# Side chains at the interface between a minibinder and FliW

The target was the flagellar assembly factor FliW from Nitrospinota.

Target sequence: MQFETVRFGLIEFDEEDVLEFPVGIYGFEREQRFVLVPFDPNIDCPLQWLQSLTTPGLAFVVTDPYAFMPDYRWSLSLEEERQVDKDGADEISVLIIVTVPDAYTDMTGNFLAPLVINPRTRLARQVVLTTVEYDTRHYLLPDEVRAGAKIAAE

Starting binder sequence: GETIAERIARLEYTIRQLEEMLAYLEANGEEAIAAIAKYPKEPGPDNSPESGYKEILLVIMVMILILRWQLAEAKQ

In silico complex, binder last:
Amino acid sequence: MQFETVRFGLIEFDEEDVLEFPVGIYGFEREQRFVLVPFDPNIDCPLQWLQSLTTPGLAFVVTDPYAFMPDYRWSLSLEEERQVDKDGADEISVLIIVTVPDAYTDMTGNFLAPLVINPRTRLARQVVLTTVEYDTRHYLLPDEVRAGAKIAAE
Amino acid sequence: GETIAERIARLEYTIRQLEEMLAYLEANGEEAIAAIAKYPKEPGPDNSPESGYKEILLVIMVMILILRWQLAEAKQ
Repeated sequence: MQFETVRFGLIEFDEEDVLEFPVGIYGFEREQRFVLVPFDPNIDCPLQWLQSLTTPGLAFVVTDPYAFMPDYRWSLSLEEERQVDKDGADEISVLIIVTVPDAYTDMTGNFLAPLVINPRTRLARQVVLTTVEYDTRHYLLPDEVRAGAKIAAE
Repeated sequence: GETIAERIARLEYTIRQLEEMLAYLEANGEEAIAAIAKYPKEPGPDNSPESGYKEILLVIMVMILILRWQLAEAKQ
């Protein structure tokens, strides 16, 4: 399959790579089909793009929350499990959306509302966690690291 | 799995590759903006070629920062 994108030109992918978000993402509820695009297939980059297959210019920066919060905790309700067609053997993947401001050292992740993906069914959704109190704008890096990075960038 | 030494080497290599890419894009900004500008604009608050170019630079800078943090952690 092929899709023309603003950032990456023409991308090629298999039907199995398509992630279906039946209810979309908050604020983008009509965006239902996405593919994960690595920044460079030859480089193990810490960030990926979740590219819309509906809107060529729409992509989210996503990452593994465990890379920044090793004790990250999340769970799905029975309804949420059904929405991704999870069975008992399925292992669900989790990603968070990253926001990169102009002061990029202050980048944040939405740890409160992760994207959950069933790799077997390719069904996905954004869930709002109710059993934990995470932030929608949690700094990805510790305060000391951010302070040091700001000094080095000057 | 990957050993600590292999992880450090991989992180150092990745940082170097991204730093070279960043330097190239900064030195060739007009060409990079022109490449983005040839694609149709999408509806949205800021879809200029300059905005797209800035976004790419910021994401590269973020990735370098994350990798430098991971490298420092791996060396402890």

Every complex described here was modeled, and every binding outcome is a prediction drawn from those models, not a measurement.

## The target surface around Y104

The first mutant combined E to D at position 42 with L to F at position 65. In a binder loop, E42 had rested against the target's G57, while L65, on the second helix, had touched the target's T105, M107, L141 and A149. Predicted affinity was far lower than for the starting design, which remained the incumbent, the best design so far. The mutant could not be placed reliably on FliW. A shorter loop side chain or a rigid ring might each have disturbed the fit, but their effects could not be separated.

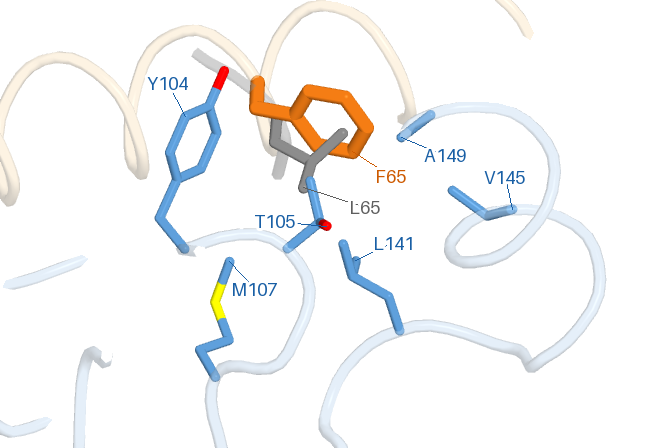
L to F at position 65, with the old side chain in gray, the new one in orange and target residues, including T105, M107, L141 and A149, in blue. These views use one predicted model apiece and draw its polar contacts as dashes; the text goes by what most predictions agree on, which may be fewer bonds.

L to G at position 58 removed a second-helix side chain that had leaned on the target's Y104. This mutant was predicted to bind far worse, and no dependable bound arrangement emerged. Glycine offers no side chain to cover an aromatic ring and tends to loosen helices, so both packing and helix stability may have suffered.

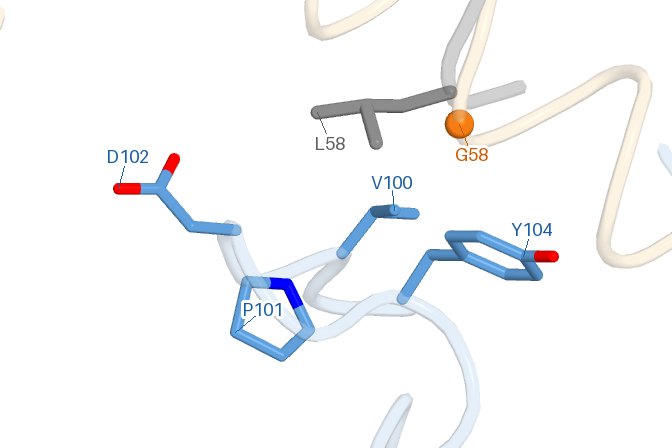
L to G at position 58, beside the target's V100, P101, D102 and Y104.

Next, R to N at position 10 accompanied L to Y at position 65. On the binder's first helix, R10 had formed a salt bridge with the target's D44, and L65 had occupied the patch around the target's M107 and L141. The pair gave a much lower predicted affinity than the incumbent. With the binder's placement uncertain, there were no new contacts to read. Asparagine cannot form a salt bridge and tyrosine needs more room than leucine, but neither substitution could be blamed alone.

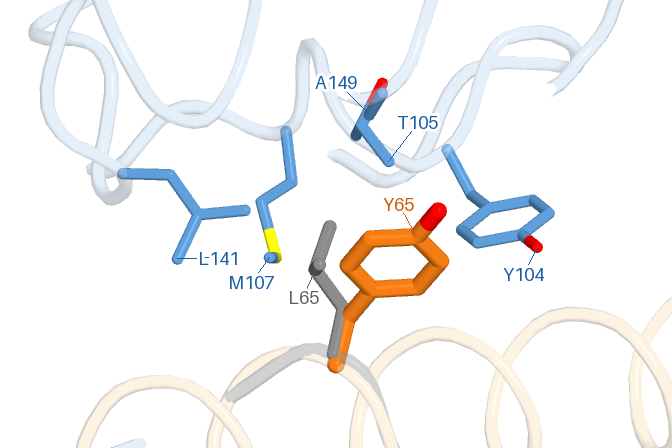
L to Y at position 65, among the target's Y104, T105, M107, L141 and A149.

## Along the binder's second helix

G to Y at position 52 put a ring early in the second helix, where glycine had made no lasting contact with FliW. Predicted affinity was far higher, and this mutant became the incumbent. Y52 lay against the target's V6, R7 and G57 and formed a hydrogen bond to the backbone of G57, while the binder's K41 gained contact with the target's V6. Tyrosine probably filled vacant space between target loops, burying surface and adding a polar anchor. Replacing glycine may also have steadied the helix.

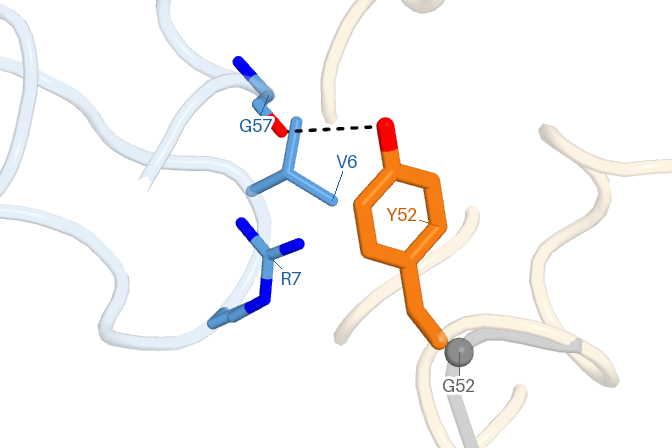
G to Y at position 52, with the target's V6, R7 and G57.

With Y52 carried forward, the next substitution was W to Y at position 69. At the other end of the helix, the tryptophan had nestled among the target's F68, L141, P142 and V145. The mutant was predicted to bind much worse. Tyrosine kept the other contacts but lost F68, suggesting that a single ring was too small to span this hydrophobic patch as the fused rings of tryptophan had.

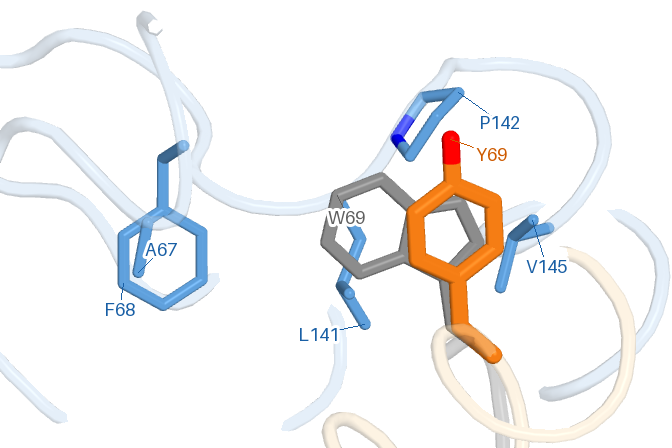
W to Y at position 69, near the target's F68, L141, P142 and V145.

Q to V at position 17 was paired with V to A at position 62. Q17, on the first helix, had touched the target's I43, and V62, midway along the second, had met the target's L47, V100, Y104 and M107. This mutant was predicted to bind better and took over as the incumbent, so both substitutions were carried forward.

V17 still touched I43, and A62 retained V100 and M107. Nearby, the binder's L58 gained the target's D102, and the binder's L65 gained the target's Y104. Alanine may have let the helix settle closer, and valine may have suited the nonpolar I43 better than glutamine did, but neither substitution was tested alone.

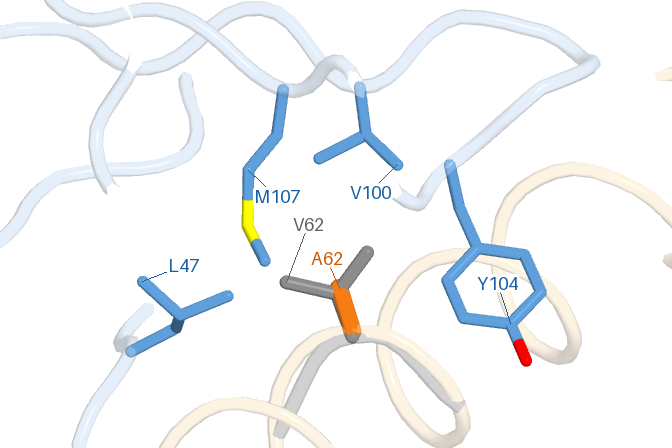
V to A at position 62, facing the target's L47, V100, Y104 and M107.

L to K at position 67 placed a positive charge where leucine had contacted the target's P46. Predicted affinity was about the same, and the incumbent stayed. Lysine kept P46 and reached the target's D44, forming a salt bridge and a hydrogen bond to its backbone. The binder's V59 gained the target's L47, while the binder's M63 lost the target's C45. The new polar bonds may only have repaid the cost of displacing water and restraining a flexible side chain.

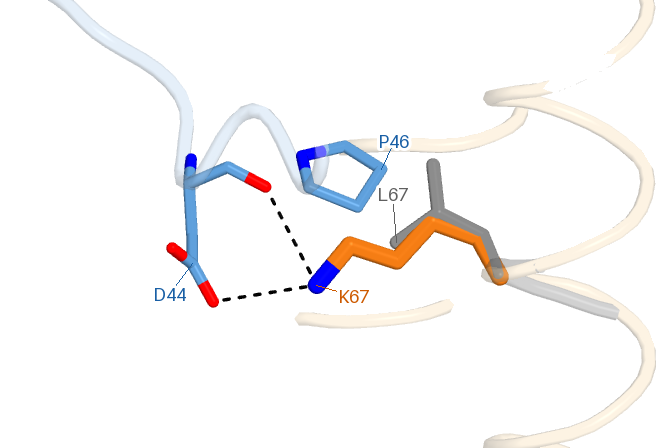
L to K at position 67, alongside the target's D44 and P46.

Another mutant joined I to T at position 36 with Y to N at position 52. On the first helix, I36 had only grazed the target's V6, whereas Y52 had covered the target's V6, R7 and G57. It was predicted to bind worse than the incumbent. T36 remained at the fringe of V6, and N52 merely brushed V6 and R7, without the hydrogen bond to G57. The binder's Y39 gained a hydrogen bond to the target's E4. Losing the ring at position 52 was the likelier cause, given its earlier effect alone, although T36 may have contributed.

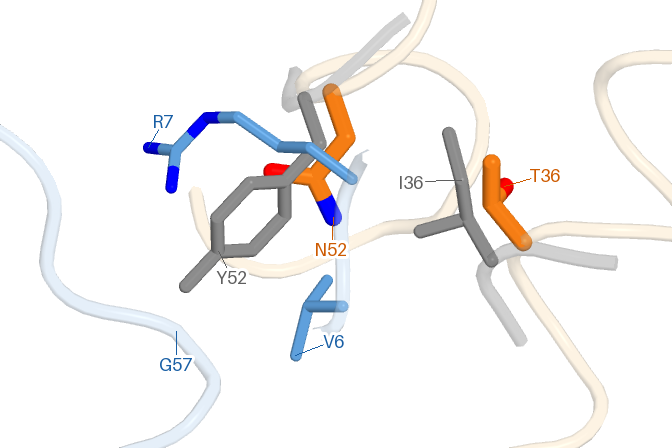
Y to N at position 52 and I to T at position 36, with the target's V6, R7 and G57.

## The target's loops and their surroundings

L to F at position 58 came together with Q to W at position 70. L58 had lain against the target's D102 and Y104, and Q70, late in the second helix, had just reached the target's A67. Predicted affinity hardly changed, so neither substitution was kept. F58 had the same partners as leucine, and W70 spread over the target's P46, A67 and F68. However, the binder's K54 lost its salt bridge to the target's D102, and the binder's W69 lost the target's L141. Gains and losses may have cancelled.

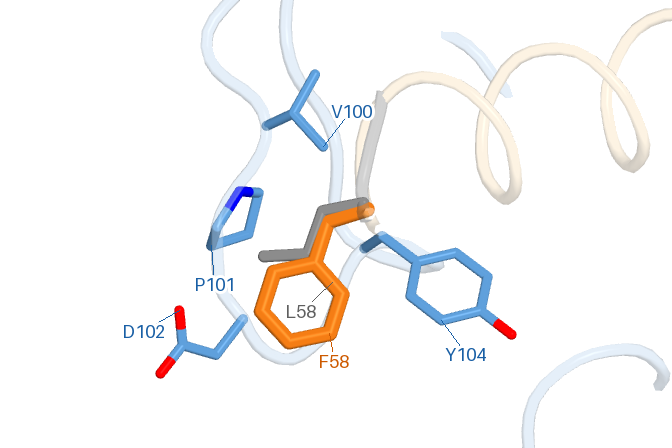
L to F at position 58 in the double mutant, beside the target's V100, P101, D102 and Y104.

M to Q at position 63 introduced an amide where methionine had sat among the target's F39, C45, P46 and L47. The mutant was predicted to bind about as well as the incumbent, which was retained. Glutamine gave up F39 but kept the rest and hydrogen-bonded to the backbone of L47. The binder's L18 picked up the target's F39 and C45, while the binder's R10 lost its salt bridge. Finding a backbone partner probably made this polar group tolerable in largely nonpolar surroundings.

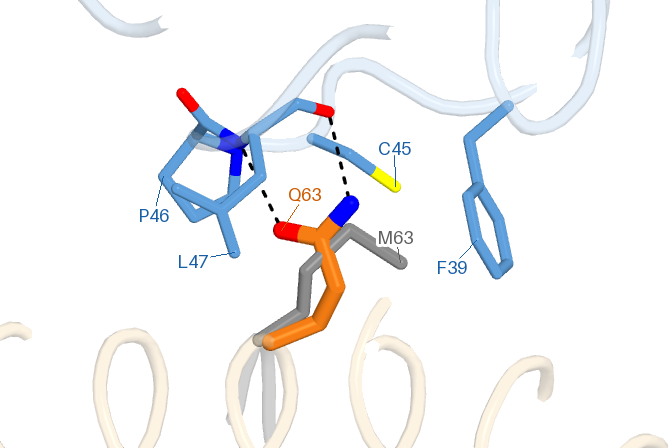
M to Q at position 63, among the target's F39, C45, P46 and L47.

E to W at position 55 replaced a second-helix glutamate that had formed a salt bridge with the target's R7 and rested on the target's W49. Predicted affinity was lower. Tryptophan kept neither interaction and made only glancing contact with the target's V100, and the binder's Y39 lost the target's G9. The site seemed to favor a negative charge beside the arginine over extra hydrophobic bulk.

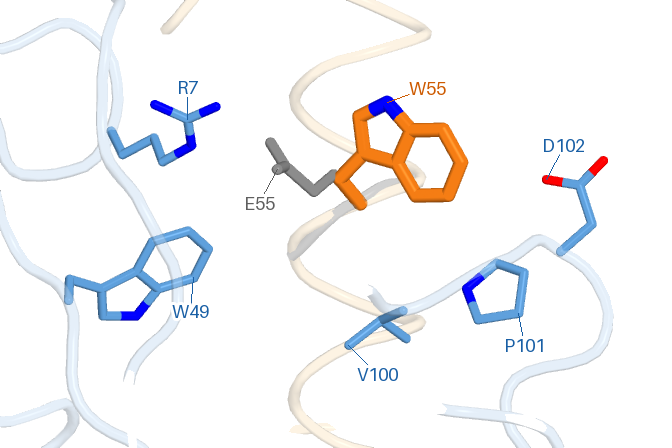
E to W at position 55, near the target's R7, W49 and V100.

In the binder's loop, Y to S at position 39 removed a ring that had lain across the target's E4, V6 and G9. This left predicted affinity essentially unchanged, and the incumbent stood. Serine still touched V6 and formed hydrogen bonds to E4 and the backbone of the target's T5. Polar contacts apparently made up for the lost packing.

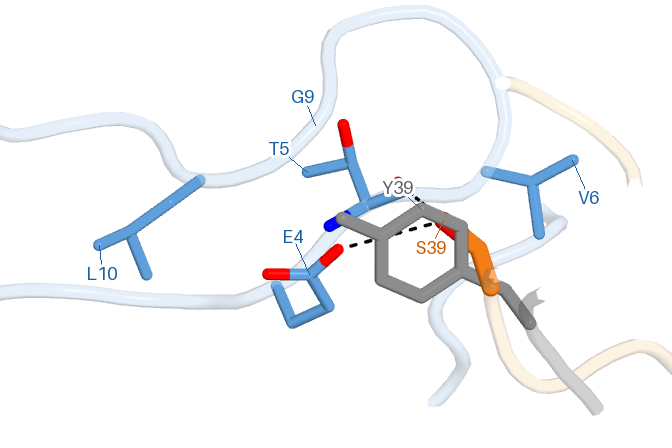
Y to S at position 39, next to the target's E4, T5, V6 and G9.

L to F at position 58 was then made alone, again replacing the leucine against the target's D102 and Y104. The mutant was predicted to bind about equally well and was not adopted. Phenylalanine preserved both contacts, and the binder's A62 gained the target's Y104. Together with the glycine mutant, this suggested that position 58 needed a substantial hydrophobic side chain, with no extra reward for a ring.

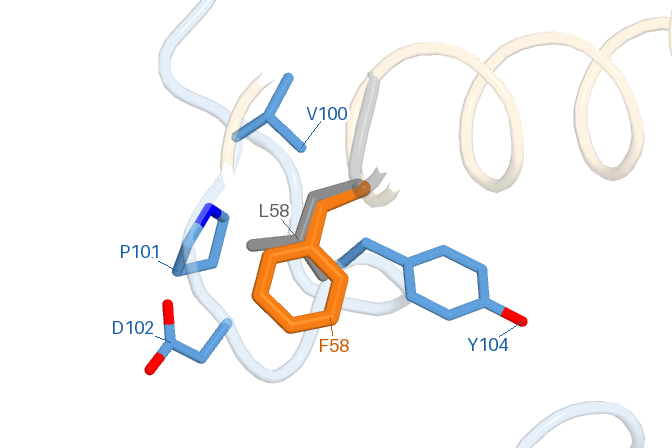
L to F at position 58 alone, beside the target's V100, P101, D102 and Y104.

I to H at position 66 changed a second-helix residue that had been tucked among the target's P46, L47, F68 and M107. The result was a far lower predicted affinity. Histidine held only P46 and F68. The disturbance also spread along the helix, as the binder's A62 lost the target's V100 and the binder's W69 lost the target's F68 and L141. A flat, polar ring was probably a poor match for a hydrophobic hollow that branched isoleucine had filled.

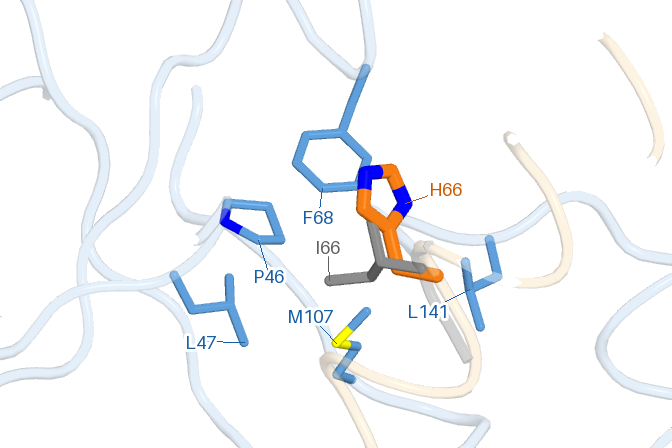
I to H at position 66, surrounded by the target's P46, L47, F68, M107 and L141.

M to K at position 61 exchanged a methionine that had touched the target's Y104 for a charged residue. Predicted affinity stayed level, leaving the incumbent in place. Lysine also lay against Y104, presumably using its hydrocarbon stem as methionine had while its charged tip remained in water.

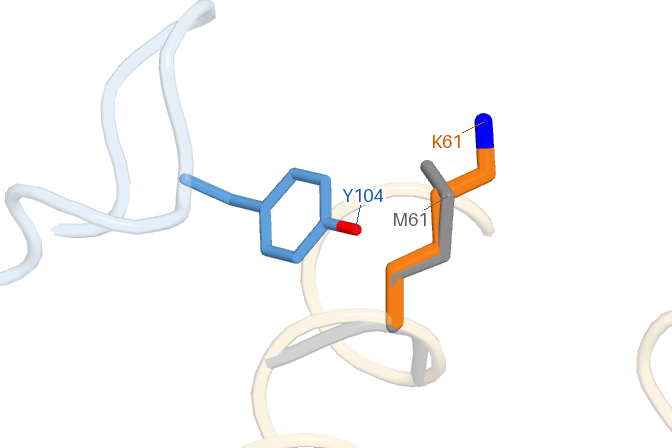
M to K at position 61, next to the target's Y104.

## From the target's F39 to its C-terminal end

V to K at position 59 was combined with I to Q at position 60. In the middle of the second helix, V59 had contacted the target's F39, W49 and V100, and I60 had shared F39. The double mutant was predicted to bind far worse, and its position on FliW could not be established with confidence. Burying a charge among nonpolar residues was a plausible cause, although the polar replacement at position 60 could also have mattered.

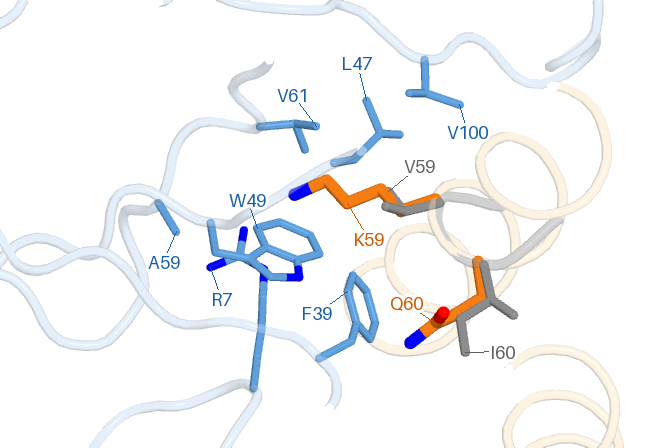
V to K at position 59 and I to Q at position 60, overlaid on the incumbent's pose near the target's F39, L47, W49 and V100.

M to F at position 63 put an aromatic ring in place of the methionine that met the target's F39, C45, P46 and L47. Predicted affinity came out lower than the incumbent's. Phenylalanine touched the same residues, and the binder's A62 gained the target's Y104, so the contacts did not explain the loss. Since glutamine had been tolerated, the site may have preferred a slender, flexible side chain.

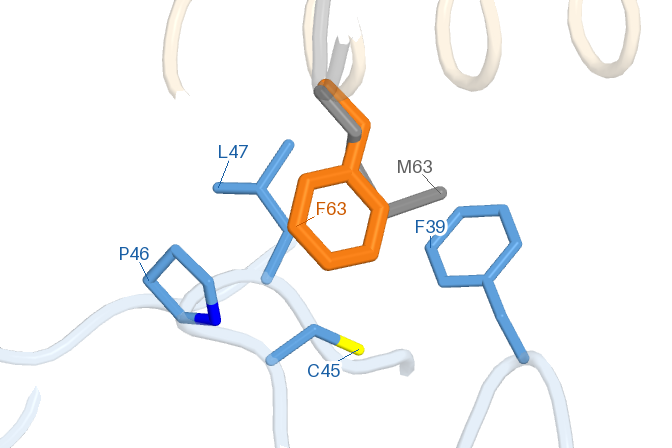
M to F at position 63, among the target's F39, C45, P46 and L47.

L to W at position 65 enlarged a side chain that, in the incumbent, touched the target's Y104, T105, L141 and A149. There was little change in predicted affinity, and leucine was retained. Tryptophan traded L141 for the target's A152, and the binder's Y39 lost the target's V6. The ring seemed to find room toward the target's C-terminus, shifting the packing without improving it.

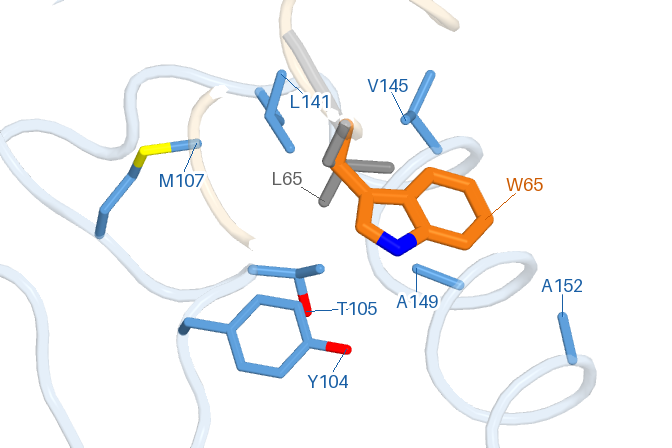
L to W at position 65, with the target's Y104, T105, L141, A149 and A152.

L to Y at position 65, now on its own, replaced the same leucine against the target's Y104, T105, L141 and A149. This mutant was predicted to bind much like the incumbent and did not displace it. Tyrosine exchanged A149 for the target's V145 and hydrogen-bonded to its backbone, while the binder's A62 shifted from the target's V100 to Y104. An aromatic ring was therefore acceptable in this background. The large losses in the early double mutants might have come from their partner substitutions, or from a starting design that lacked Y52, V17 and A62.

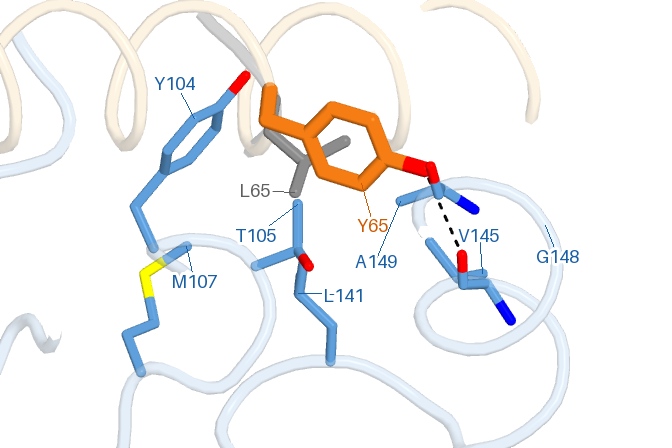
L to Y at position 65 alone, with the target's Y104, T105, L141, V145 and A149.

## The interface as a whole

The best design overall carried G to Y at position 52, Q to V at position 17 and V to A at position 62. Its interface was modeled with confidence, and its predicted affinity was far higher than that of the start.

Final binder sequence: GETIAERIARLEYTIRVLEEMLAYLEANGEEAIAAIAKYPKEPGPDNSPESYYKEILLVIMAMILILRWQLAEAKQ

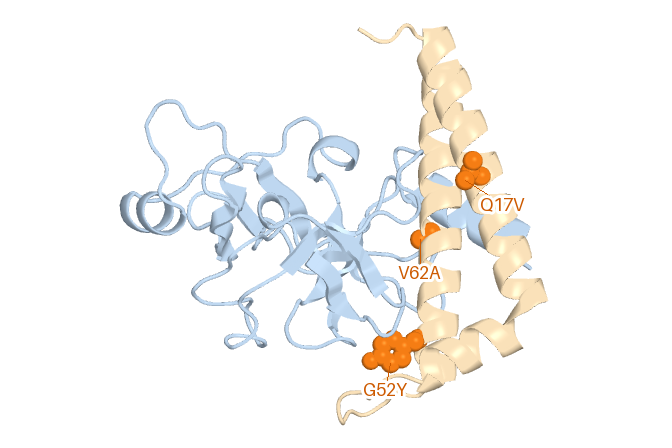
The whole final complex, with the target in pale blue, the binder in pale orange and the side chains that differ from the start as orange spheres.

The predictions favored an interface carried by the binder's second helix, with a large aromatic residue near each end: tyrosine at position 52 against the target's V6, R7 and G57, and tryptophan at position 69 across the target's F68, L141, P142 and V145. Between them, they favored glutamate at position 55 beside the target's R7, leucine or phenylalanine at 58, flexible methionine or glutamine at 63, and isoleucine at 66. Nonpolar residues at binder positions 59 and 60 were supported only as a pair, as was alanine at 62 with valine at 17.

Binder positions 39, 61 and 67 accepted the polar replacements tried, and position 65 accepted large rings in the improved background, all without a clear predicted gain. The substitutions to avoid, according to the models, were glycine at 58, tryptophan at 55, phenylalanine at 63, histidine at 66, the smaller tyrosine ring at 69, and lysine with glutamine at 59 and 60. Overall, the predictions favored keeping the hydrophobic middle closely fitted while filling the open site beside the target's V6 and R7.